The target is RimM, a ribosome maturation factor from a Flavobacteriaceae bacterium. The site lies toward its C-terminus, where strands and loops meet a short helix.

Target sequence: MLKKDCFFLGIITKKYSFRGEVIIKLEGDYSNIYRNINSIYIESESSLTFYKINKIQKHKSFFLRVSLNEINDENETKKILNKNVYLPLSLLPSLTGKSFYYHEVHGFLAIDNKGNEIGIIKSIKDFKKQSLFVIDHKETEILVPIHNDLIEFVNRKKKQIKINLPDGLIDIFKK

Starting binder, a three-helix minibinder: SEEERKRLIRVQNKFVVALYDGDDDDRDESLEALREEVESLRDDFGAEDIQKAFAWFDKLERRFKRDEEAQ

Predicted complex (target, then binder):
Amino acid sequence: MLKKDCFFLGIITKKYSFRGEVIIKLEGDYSNIYRNINSIYIESESSLTFYKINKIQKHKSFFLRVSLNEINDENETKKILNKNVYLPLSLLPSLTGKSFYYHEVHGFLAIDNKGNEIGIIKSIKDFKKQSLFVIDHKETEILVPIHNDLIEFVNRKKKQIKINLPDGLIDIFKK
Amino acid sequence: SEEERKRLIRVQNKFVVALYDGDDDDRDESLEALREEVESLRDDFGAEDIQKAFAWFDKLERRFKRDEEAQ
């Protein structure tokens, strides 16, 4: 499993029991993710190691308590303590409405206010203060800022994003 | 023409880059130069299309300044 195909879940911060349970401090609001996972990946020396979950449960807000099949006592936890924990991108919680993950919208069709096709979202360009859609339009790239004000809707079923641009502006670019 | 359309797209892209990745000291001068470049395309696109481009640039710049003040 490559790290680029995963998202950062959190860090193993402490031991919980002499039987090898550990506490994971979650990076974000992943408090319900424990219901859907059977395994985790733990980073060591820039590579990911697979661990099958034996038991997992919510410990407090933003914390999970977990035991792993290959970690059965307190001494064995030493090799995973303070390590970064990752999950496959497919396990990210679904977003709705105008919210989306950047990787989710690769290949989506951008359309304008009138429903005209702008082009395919090729990638996301990140500046410190602003991310941009990089839209492929007839072998020309169009850069459009990602603002909630500019996004009219995200249609995940059709893989489309409607962008609220000034009337007729995209007609100039499309022709 | 296709070449004229690509020129306008390139100017728009430069405006977005200058606005969000530009140096604070150079930003206003760069944006004004890009507006002048859009104006030079008036004969190729017509006044209405050029005004739509200016309206878009104005909206981007107002949003940028609003966010900067909120920071």
């Amino acid at each position: 499993m490559l790290k680029k195909d995963c998202f950062f879940l959190g860090i193993i911060t402490k031991k919980y029991s002499f039987r090898g349970e550990v506490i994971i401090k979650l990076e974000g609001d992943y408090s319900n993710i424990y219901r859907n996972i059977n395994s985790i990946y733990i980073e060591s020396e820039s590579s990911l190691t697979f661990y099958k979950i034996n038991k997992i449960q919510k410990h407090k807000s933003f914390f999970l308590r977990v035991s792993l099949n290959e970690i059965n006592d307190e001494n064995e936890t030493k090799k995973i303590l303070n390590k970064n924990v990752y999950l496959p991108l497919s396990l990210l919680p679904s977003l709705t409405g105008k919210s989306f993950y950047y990787h989710e919208v690769h290949g989506f069709l951008a359309i304008d206010n009138k429903g005209n096709e702008i082009g395919i979202i090729k990638s996301i360009k990140d500046f410190k203060k602003q991310s941009l859609f990089v839209i492929d339009h007839k072998e020309t790239e169009i850069l459009v800022p990602i603002h909630n004000d500019l996004i009219e809707f995200v249609n995940r079923k059709k893989k489309q994003i409607k962008i609220n641009l000034p009337d007729g502006l995209i007609d100039i670019f499309k022709k | 023409s296709e070449e004229e359309r690509k020129r306008l797209i390139r100017v728009q892209n430069k405006f977005v880059v200058a606005l969000y990745d530009g140096d604070d000291d150079d930003r206003d001068e760069s944006l004004e130069a890009l507006r002048e470049e859009v104006e030079s395309l008036r004969d190729d696109f017509g006044a209405e299309d050029i005004q739509k481009a200016f309206a878009w640039f104005d909206k981007l710049e107002r949003r940028f300044k609003r966010d900067e003040e909120a920071q």

Binder residues run from 1 to 71; every higher number belongs to the target. Initially, binder helix 1 lies against the target's strands and Phe173, while helix 3 covers Pro145, Leu150 and Leu165 through Ile172.

Nothing here is measured: structures and outcomes alike are computed. Each mutant is built on the incumbent, the best design so far, and compared with it.

## Mutant 1

Does binding get worse or better with K59I?

Prediction: Most likely neither. Lys59, on helix 3, only grazes the target's Leu150 and Asn164. Isoleucine rests against Pro166 instead, and binder Gln71 gains a hydrogen bond to Lys129, without evident benefit. The starting design remains the incumbent.

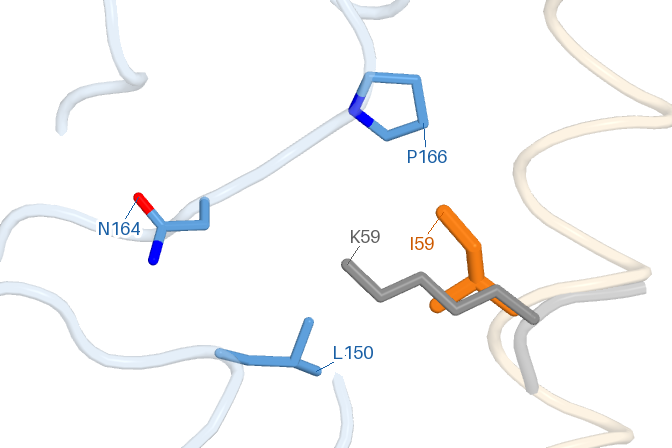
K59I near target Leu150, Asn164 and Pro166, with the old side chain gray, the new one orange and target residues blue. Dashes in these pictures mark polar contacts in a single prediction; the description keeps to bonds found in a majority of the models.

## Mutant 2

Can K52I be regarded as beneficial for engaging the target?

Prediction: Yes, it is beneficial. Lys52, on helix 3, meets only Gly168, whereas isoleucine also reaches Leu169 and Ile172. A branched hydrocarbon probably suits this greasy patch better than a charged chain. Target His147 also switches hydrogen-bond partners from Tyr20 to Asp67. K52I is carried forward.

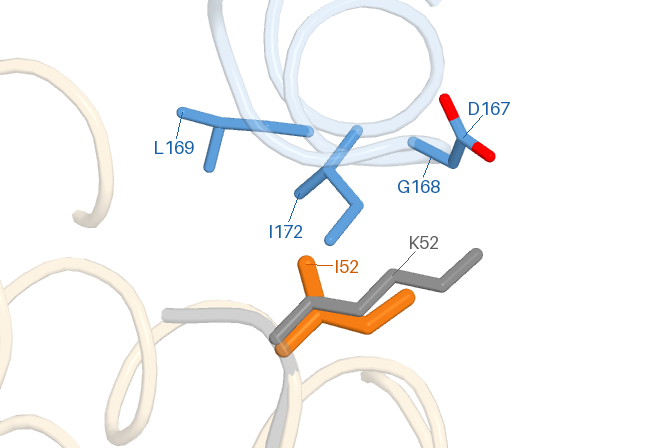
K52I beside target Gly168, Leu169 and Ile172.

## Mutant 3

What's the binding verdict on R5K+L8F+N13R?

Prediction: Unfavorable, with weaker binding. On helix 1, Lys5 trades Lys174 for Phe173, and Phe8 keeps leucine's partners. Arg13 loses asparagine's hydrogen bonds to the backbone of Glu141 and Leu143, and Gln12 loses its bond to Leu143. Releasing that strand is a plausible cause, though no mutation is isolated.

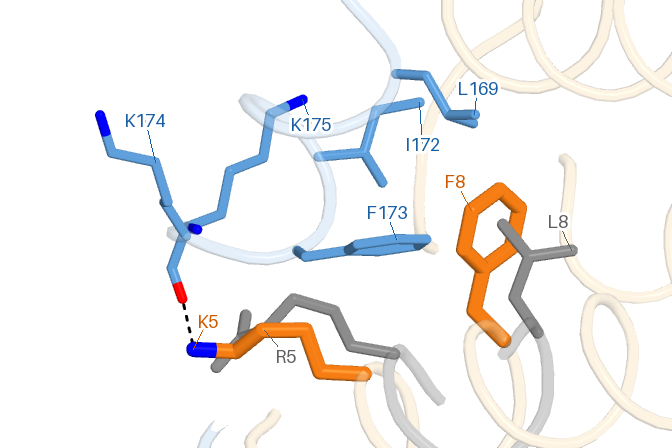
R5K and L8F near target Ile172, Phe173, Lys174 and Lys175.

## Mutant 4

Is D49N+L60G harmful or helpful to the complex?

Prediction: Very harmful. In the incumbent, Asp49 lies against Ile172 and Leu60 against Pro145; the mutant has no reliable pose to inspect. Glycine removes a hydrophobic side chain and may loosen helix 3, making it the likelier culprit.

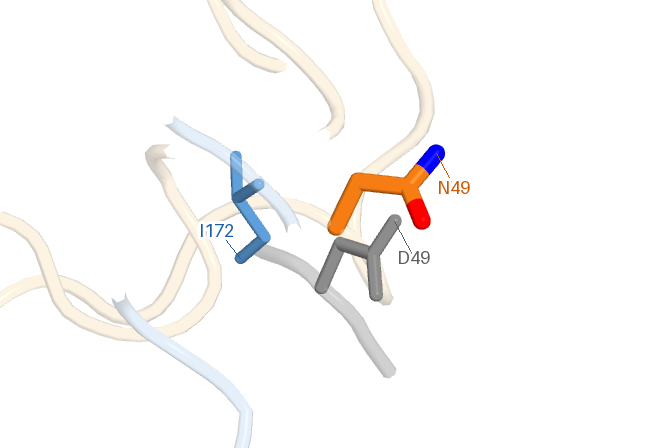
D49N near target Ile172, with the mutant laid onto the earlier design's pose.

## Mutant 5

Does L8F+Q12S make binding worse or better?

Prediction: Most likely neither. Phe8 adds Leu169 to leucine's partners, Ile172 and Phe173. The short Ser12 loses glutamine's backbone hydrogen bond to Leu143 and only brushes Phe173. Gains and losses may cancel, or both may be minor. The incumbent stays.

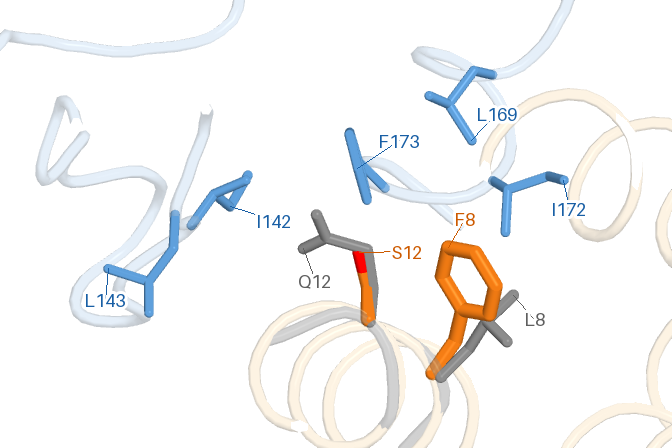
L8F and Q12S near target Leu143, Leu169, Ile172 and Phe173.

## Mutant 6

Can R5Y+I52V be considered beneficial?

Prediction: No, it is detrimental. Tyr5 reaches more of the target than arginine, hydrogen-bonding to His137, though its backbone bond moves from Lys175 to Phe173. Valine, one carbon shorter than Ile52, keeps Leu169 but loses Gly168 and Ile172. Underfilling that patch may outweigh tyrosine's additions.

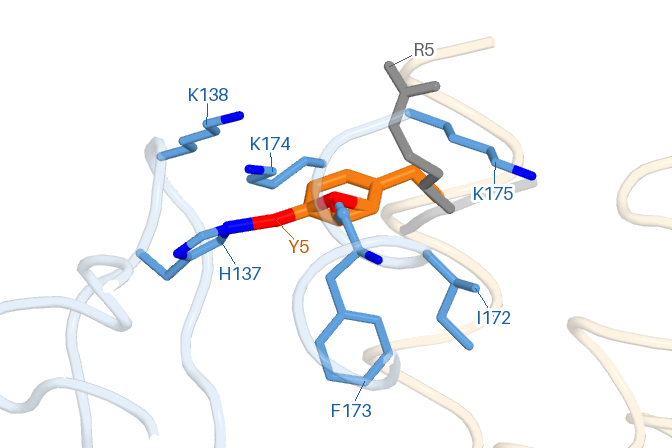
R5Y near target His137, Phe173, Lys174 and Lys175.

## Mutant 7

What's the verdict on L8E+V16Q+D21E?

Prediction: Strongly unfavorable, with much weaker binding. No trustworthy pose emerges. Leu8 ordinarily meets Ile172 and Phe173, Val16 meets Leu132 and Pro145, and loop residue Asp21 meets Phe127. A charge at 8 and a long polar chain at 16 plausibly clash with their nonpolar surroundings.

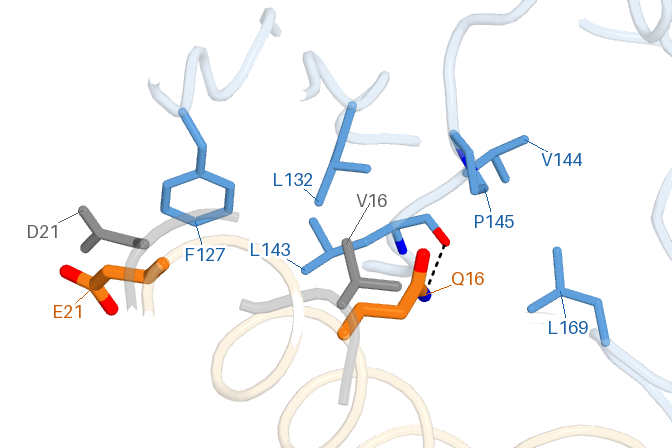
V16Q and D21E near target Phe127, Leu132 and Pro145.

## Mutant 8

Is Q12T+K59Q harmful or helpful?

Prediction: Helpful. Thr12 stays against Phe173 but gives up glutamine's hydrogen bond to Leu143. Gln59 skims Pro166, where lysine has no steady partner. Binder Trp56 gains Pro145, and Lys6 replaces Ile9 against Thr140. These contacts do not clearly explain the gain. Both mutations are carried forward.

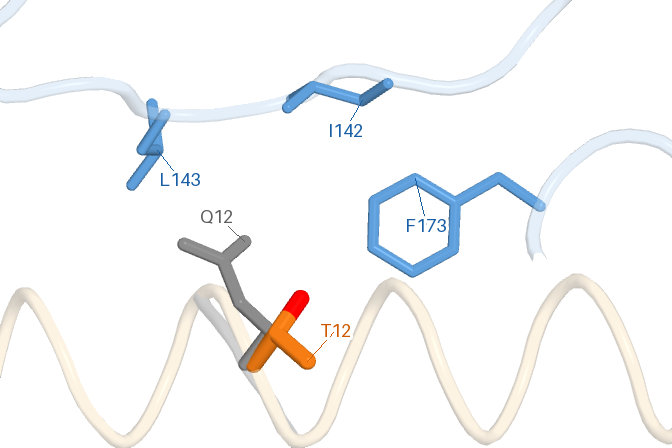
Q12T near target Ile142, Leu143 and Phe173.

## Mutant 9

Is binding worse or better with D43P?

Prediction: Most likely neither. Position 43, on helix 2, makes no lasting target contact as aspartate or proline. Proline often disrupts helices but appears tolerated here. It is not kept.

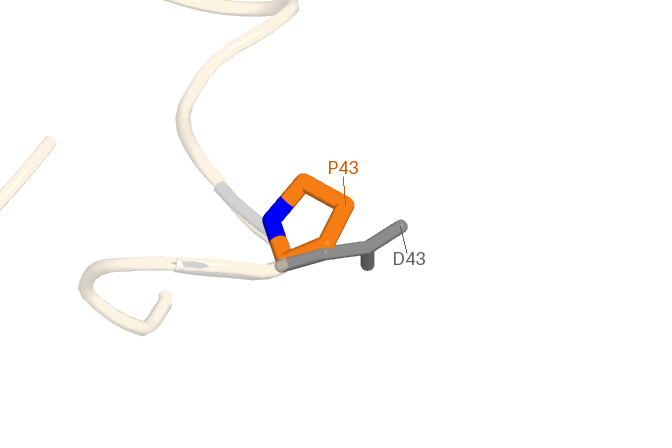
D43P, with no target residue close enough to draw.

## Mutant 10

Can D43P+A53V+K65L be regarded as beneficial?

Prediction: No, it is inconsequential. Positions 43 and 65 stay off the target. Ala53 grazes Leu169, and valine adds only a glancing touch on Ile172, apparently too little to matter. The incumbent stands.

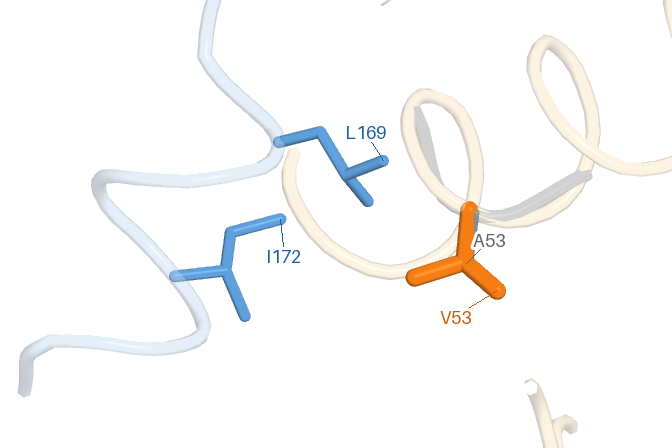
A53V near target Leu169 and Ile172.

## Mutant 11

What's the binding verdict on S1G+V16T+R63M?

Prediction: Favorable, with stronger binding. Position 1 stays clear of the target, and Thr16, similar to valine in shape, keeps Leu132 and Pro145. Met63, on helix 3, adds Pro145 and Asp149 to arginine's partners, His147 and Leu150, while binder Tyr20 gains Leu132. Methionine's flexible nonpolar chain may fit better, but the credit cannot be divided. All three are carried forward.

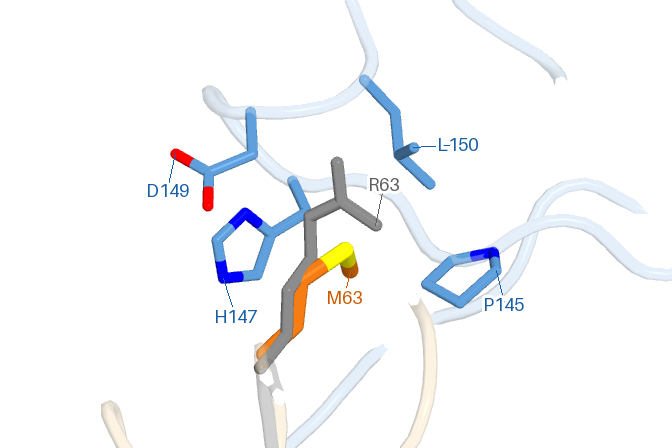
R63M among target Pro145, His147, Asp149 and Leu150.

## Mutant 12

Is R5Q+L8W+M63D harmful or helpful to the complex?

Prediction: Very harmful. Gln5 adds backbone hydrogen bonds but loses Lys174, and Trp8 reaches beyond Phe173 to Leu169 and Ile172. Asp63 keeps only His147 of methionine's packing and brings a negative charge near the target's Asp149. Repulsion and lost packing probably contribute.

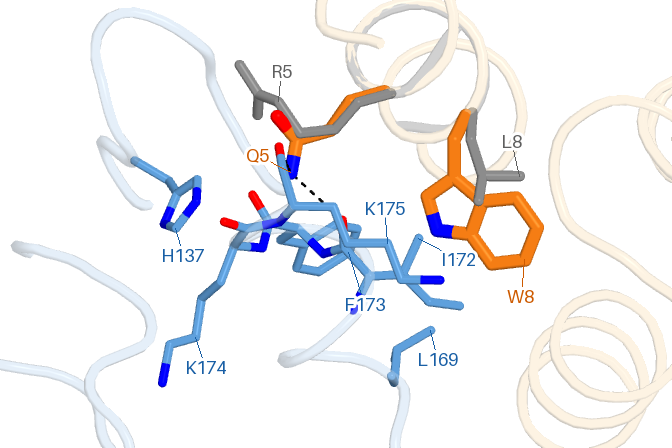
R5Q and L8W near target Leu169, Ile172, Phe173 and Lys175.

## Mutant 13

Does binding get worse or better with T12Y+T16V+R42E?

Prediction: Worse, most likely. Tyr12, like threonine, meets only Phe173, and position 42 remains off the target. Val16, Trp56 and Met63 all lose Pro145. Because valine reaches Pro145 in earlier designs, the bulky tyrosine may be disturbing the fit.

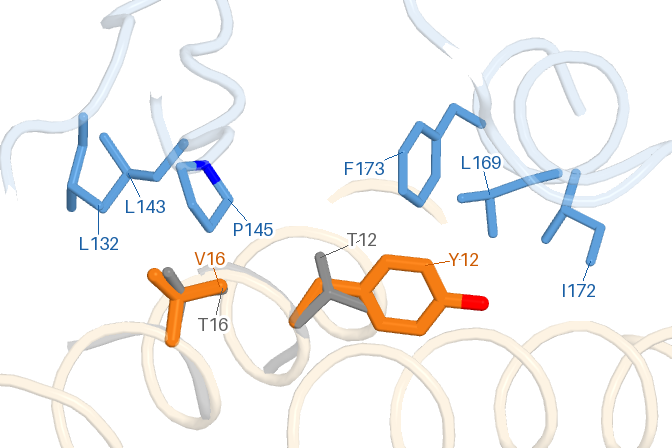
T16V and T12Y near target Leu132, Pro145 and Phe173.

## Mutant 14

Can Y20F+A53W be considered beneficial?

Prediction: No, it is detrimental. Without tyrosine's hydroxyl, Phe20 keeps Gln130 and Pro145 but loses Phe127 and Leu132. Trp53 presses on Leu169, Ile172 and Phe173, where alanine hardly reaches, while binder Arg5 loses Lys174 and Lys175. Either reduced coverage or crowding could be responsible.

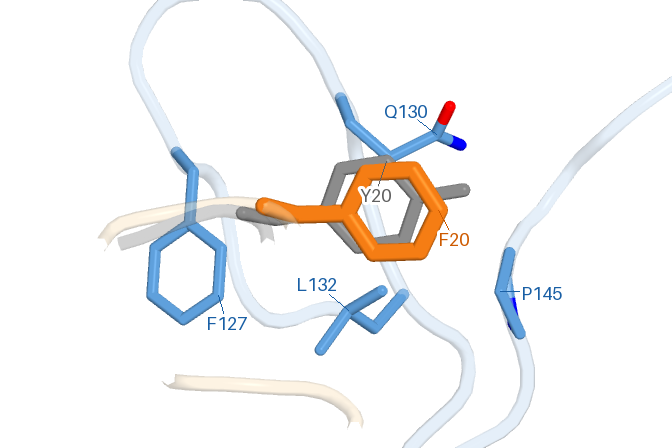
Y20F near target Phe127, Gln130, Leu132 and Pro145.

## Mutant 15

What's the verdict on M63Y+R66D?

Prediction: Unfavorable, with weaker binding. Tyr63 keeps methionine's partners except Pro145, perhaps because a rigid ring adapts less well. Asp66, also on helix 3, forfeits arginine's salt bridge to the target's Asp149. Both losses may matter.

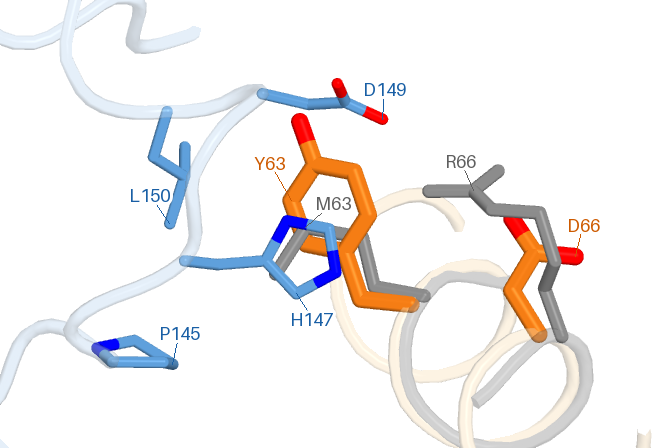
M63Y and R66D near target Pro145, His147, Asp149 and Leu150.

## Mutant 16

Is N13T+Q59Y+D67E harmful or helpful?

Prediction: Very harmful. Thr13 keeps the backbone hydrogen bond to Glu141 but loses the one to Leu143, which asparagine's amide can also supply. Tyr59 settles on Leu150, previously only grazed, and Glu67 retains the bond to His147. Binder Thr16 and Trp56 lose Pro145, suggesting that the damage spreads to the central packing.

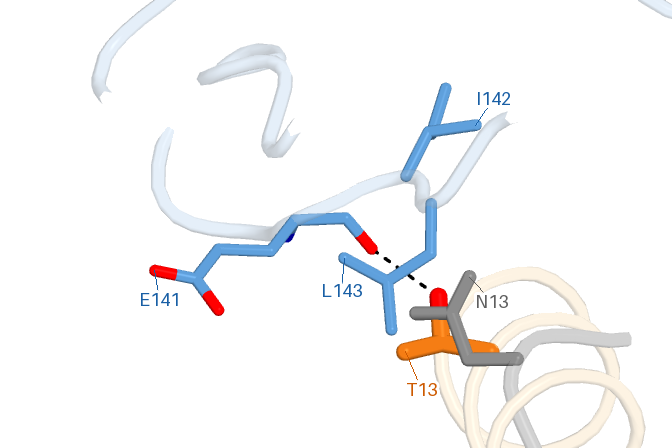
N13T beside target Glu141, Ile142 and Leu143.

## Mutant 17

Does D21Y+A55P+M63I make binding worse or better?

Prediction: Much worse, most likely. The pose shifts: Tyr21 loses aspartate's contact with Phe127, Pro55 loses alanine's with Pro166, and Ile63 leaves methionine's site for Ile172. Proline may distort helix 3, though the movement obscures individual effects.

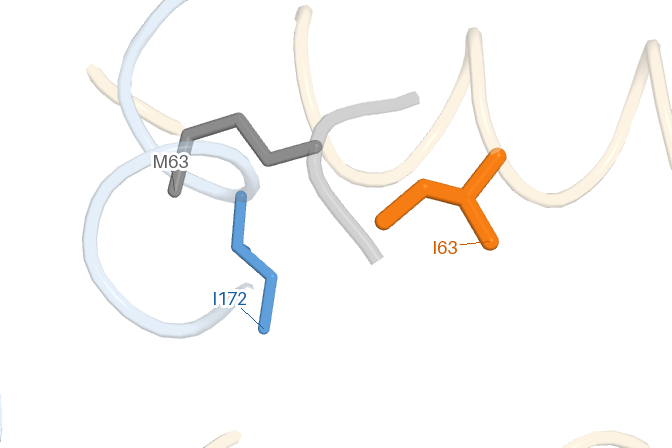
M63I near target Ile172, with the old binder laid onto the new pose.

## Mutant 18

Can D28P+D49A+K65L be regarded as beneficial?

Prediction: No, it is inconsequential. Positions 28 and 65 remain off the target. Ala49 still meets Ile172 but lacks aspartate's salt bridge to Lys175. That bridge appears dispensable, which adds to the suspicion on L60G in mutant 4. The incumbent is unchanged.

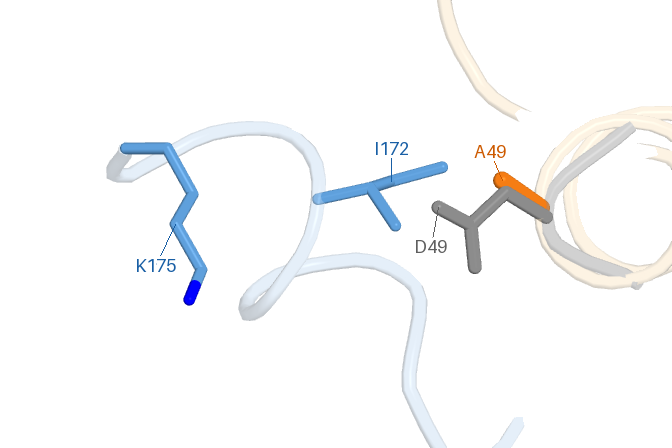
D49A near target Ile172 and Lys175.

## The best design and its lessons

Mutant 11 is the best overall, carrying S1G+Q12T+V16T+K52I+K59Q+R63M. Its modelled interface is confident, and it is predicted to bind far better than the start.

Final sequence: GEEERKRLIRVTNKFTVALYDGDDDDRDESLEALREEVESLRDDFGAEDIQIAFAWFDQLERMFKRDEEAQ

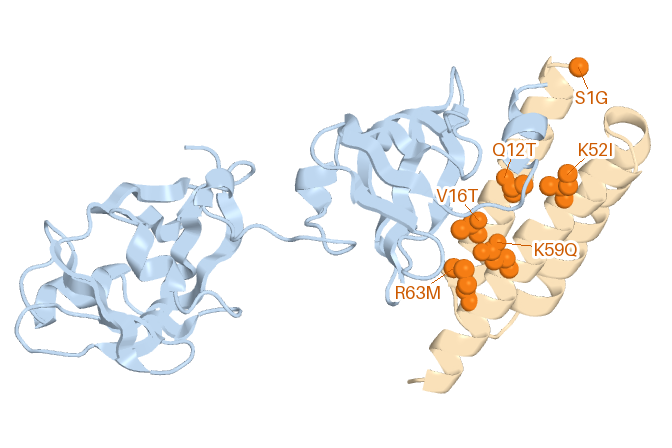
The final complex, target pale blue and binder pale orange, with side chains that differ from the start as orange spheres.

The predictions favor close nonpolar packing on two target patches. At the terminal helix, binder Ile52 covers Leu169 and Ile172, the only gain traced to a single mutation, while Leu8, Ile9 and Thr12 meet Phe173. Around Pro145, they favor a compact residue at 16, tyrosine at 20 and flexible methionine at 63, alongside Leu60 and Trp56, which spans both patches.

The favored polar contacts are Asn13 bonding to the backbone of Glu141 and Leu143, Arg5 to the terminal backbone, and Arg66 pairing with Asp149. Changes at binder positions 28, 43, 49 and 65 can be tolerated but bring no evident gain.

The predictions argue against acidic residues at 8 or near Asp149, a long polar chain at 16, large rings at 12, 53 or 59, and glycine or proline along the contact stretch of helix 3. These cautions are inferences, since each comes from mutations made together.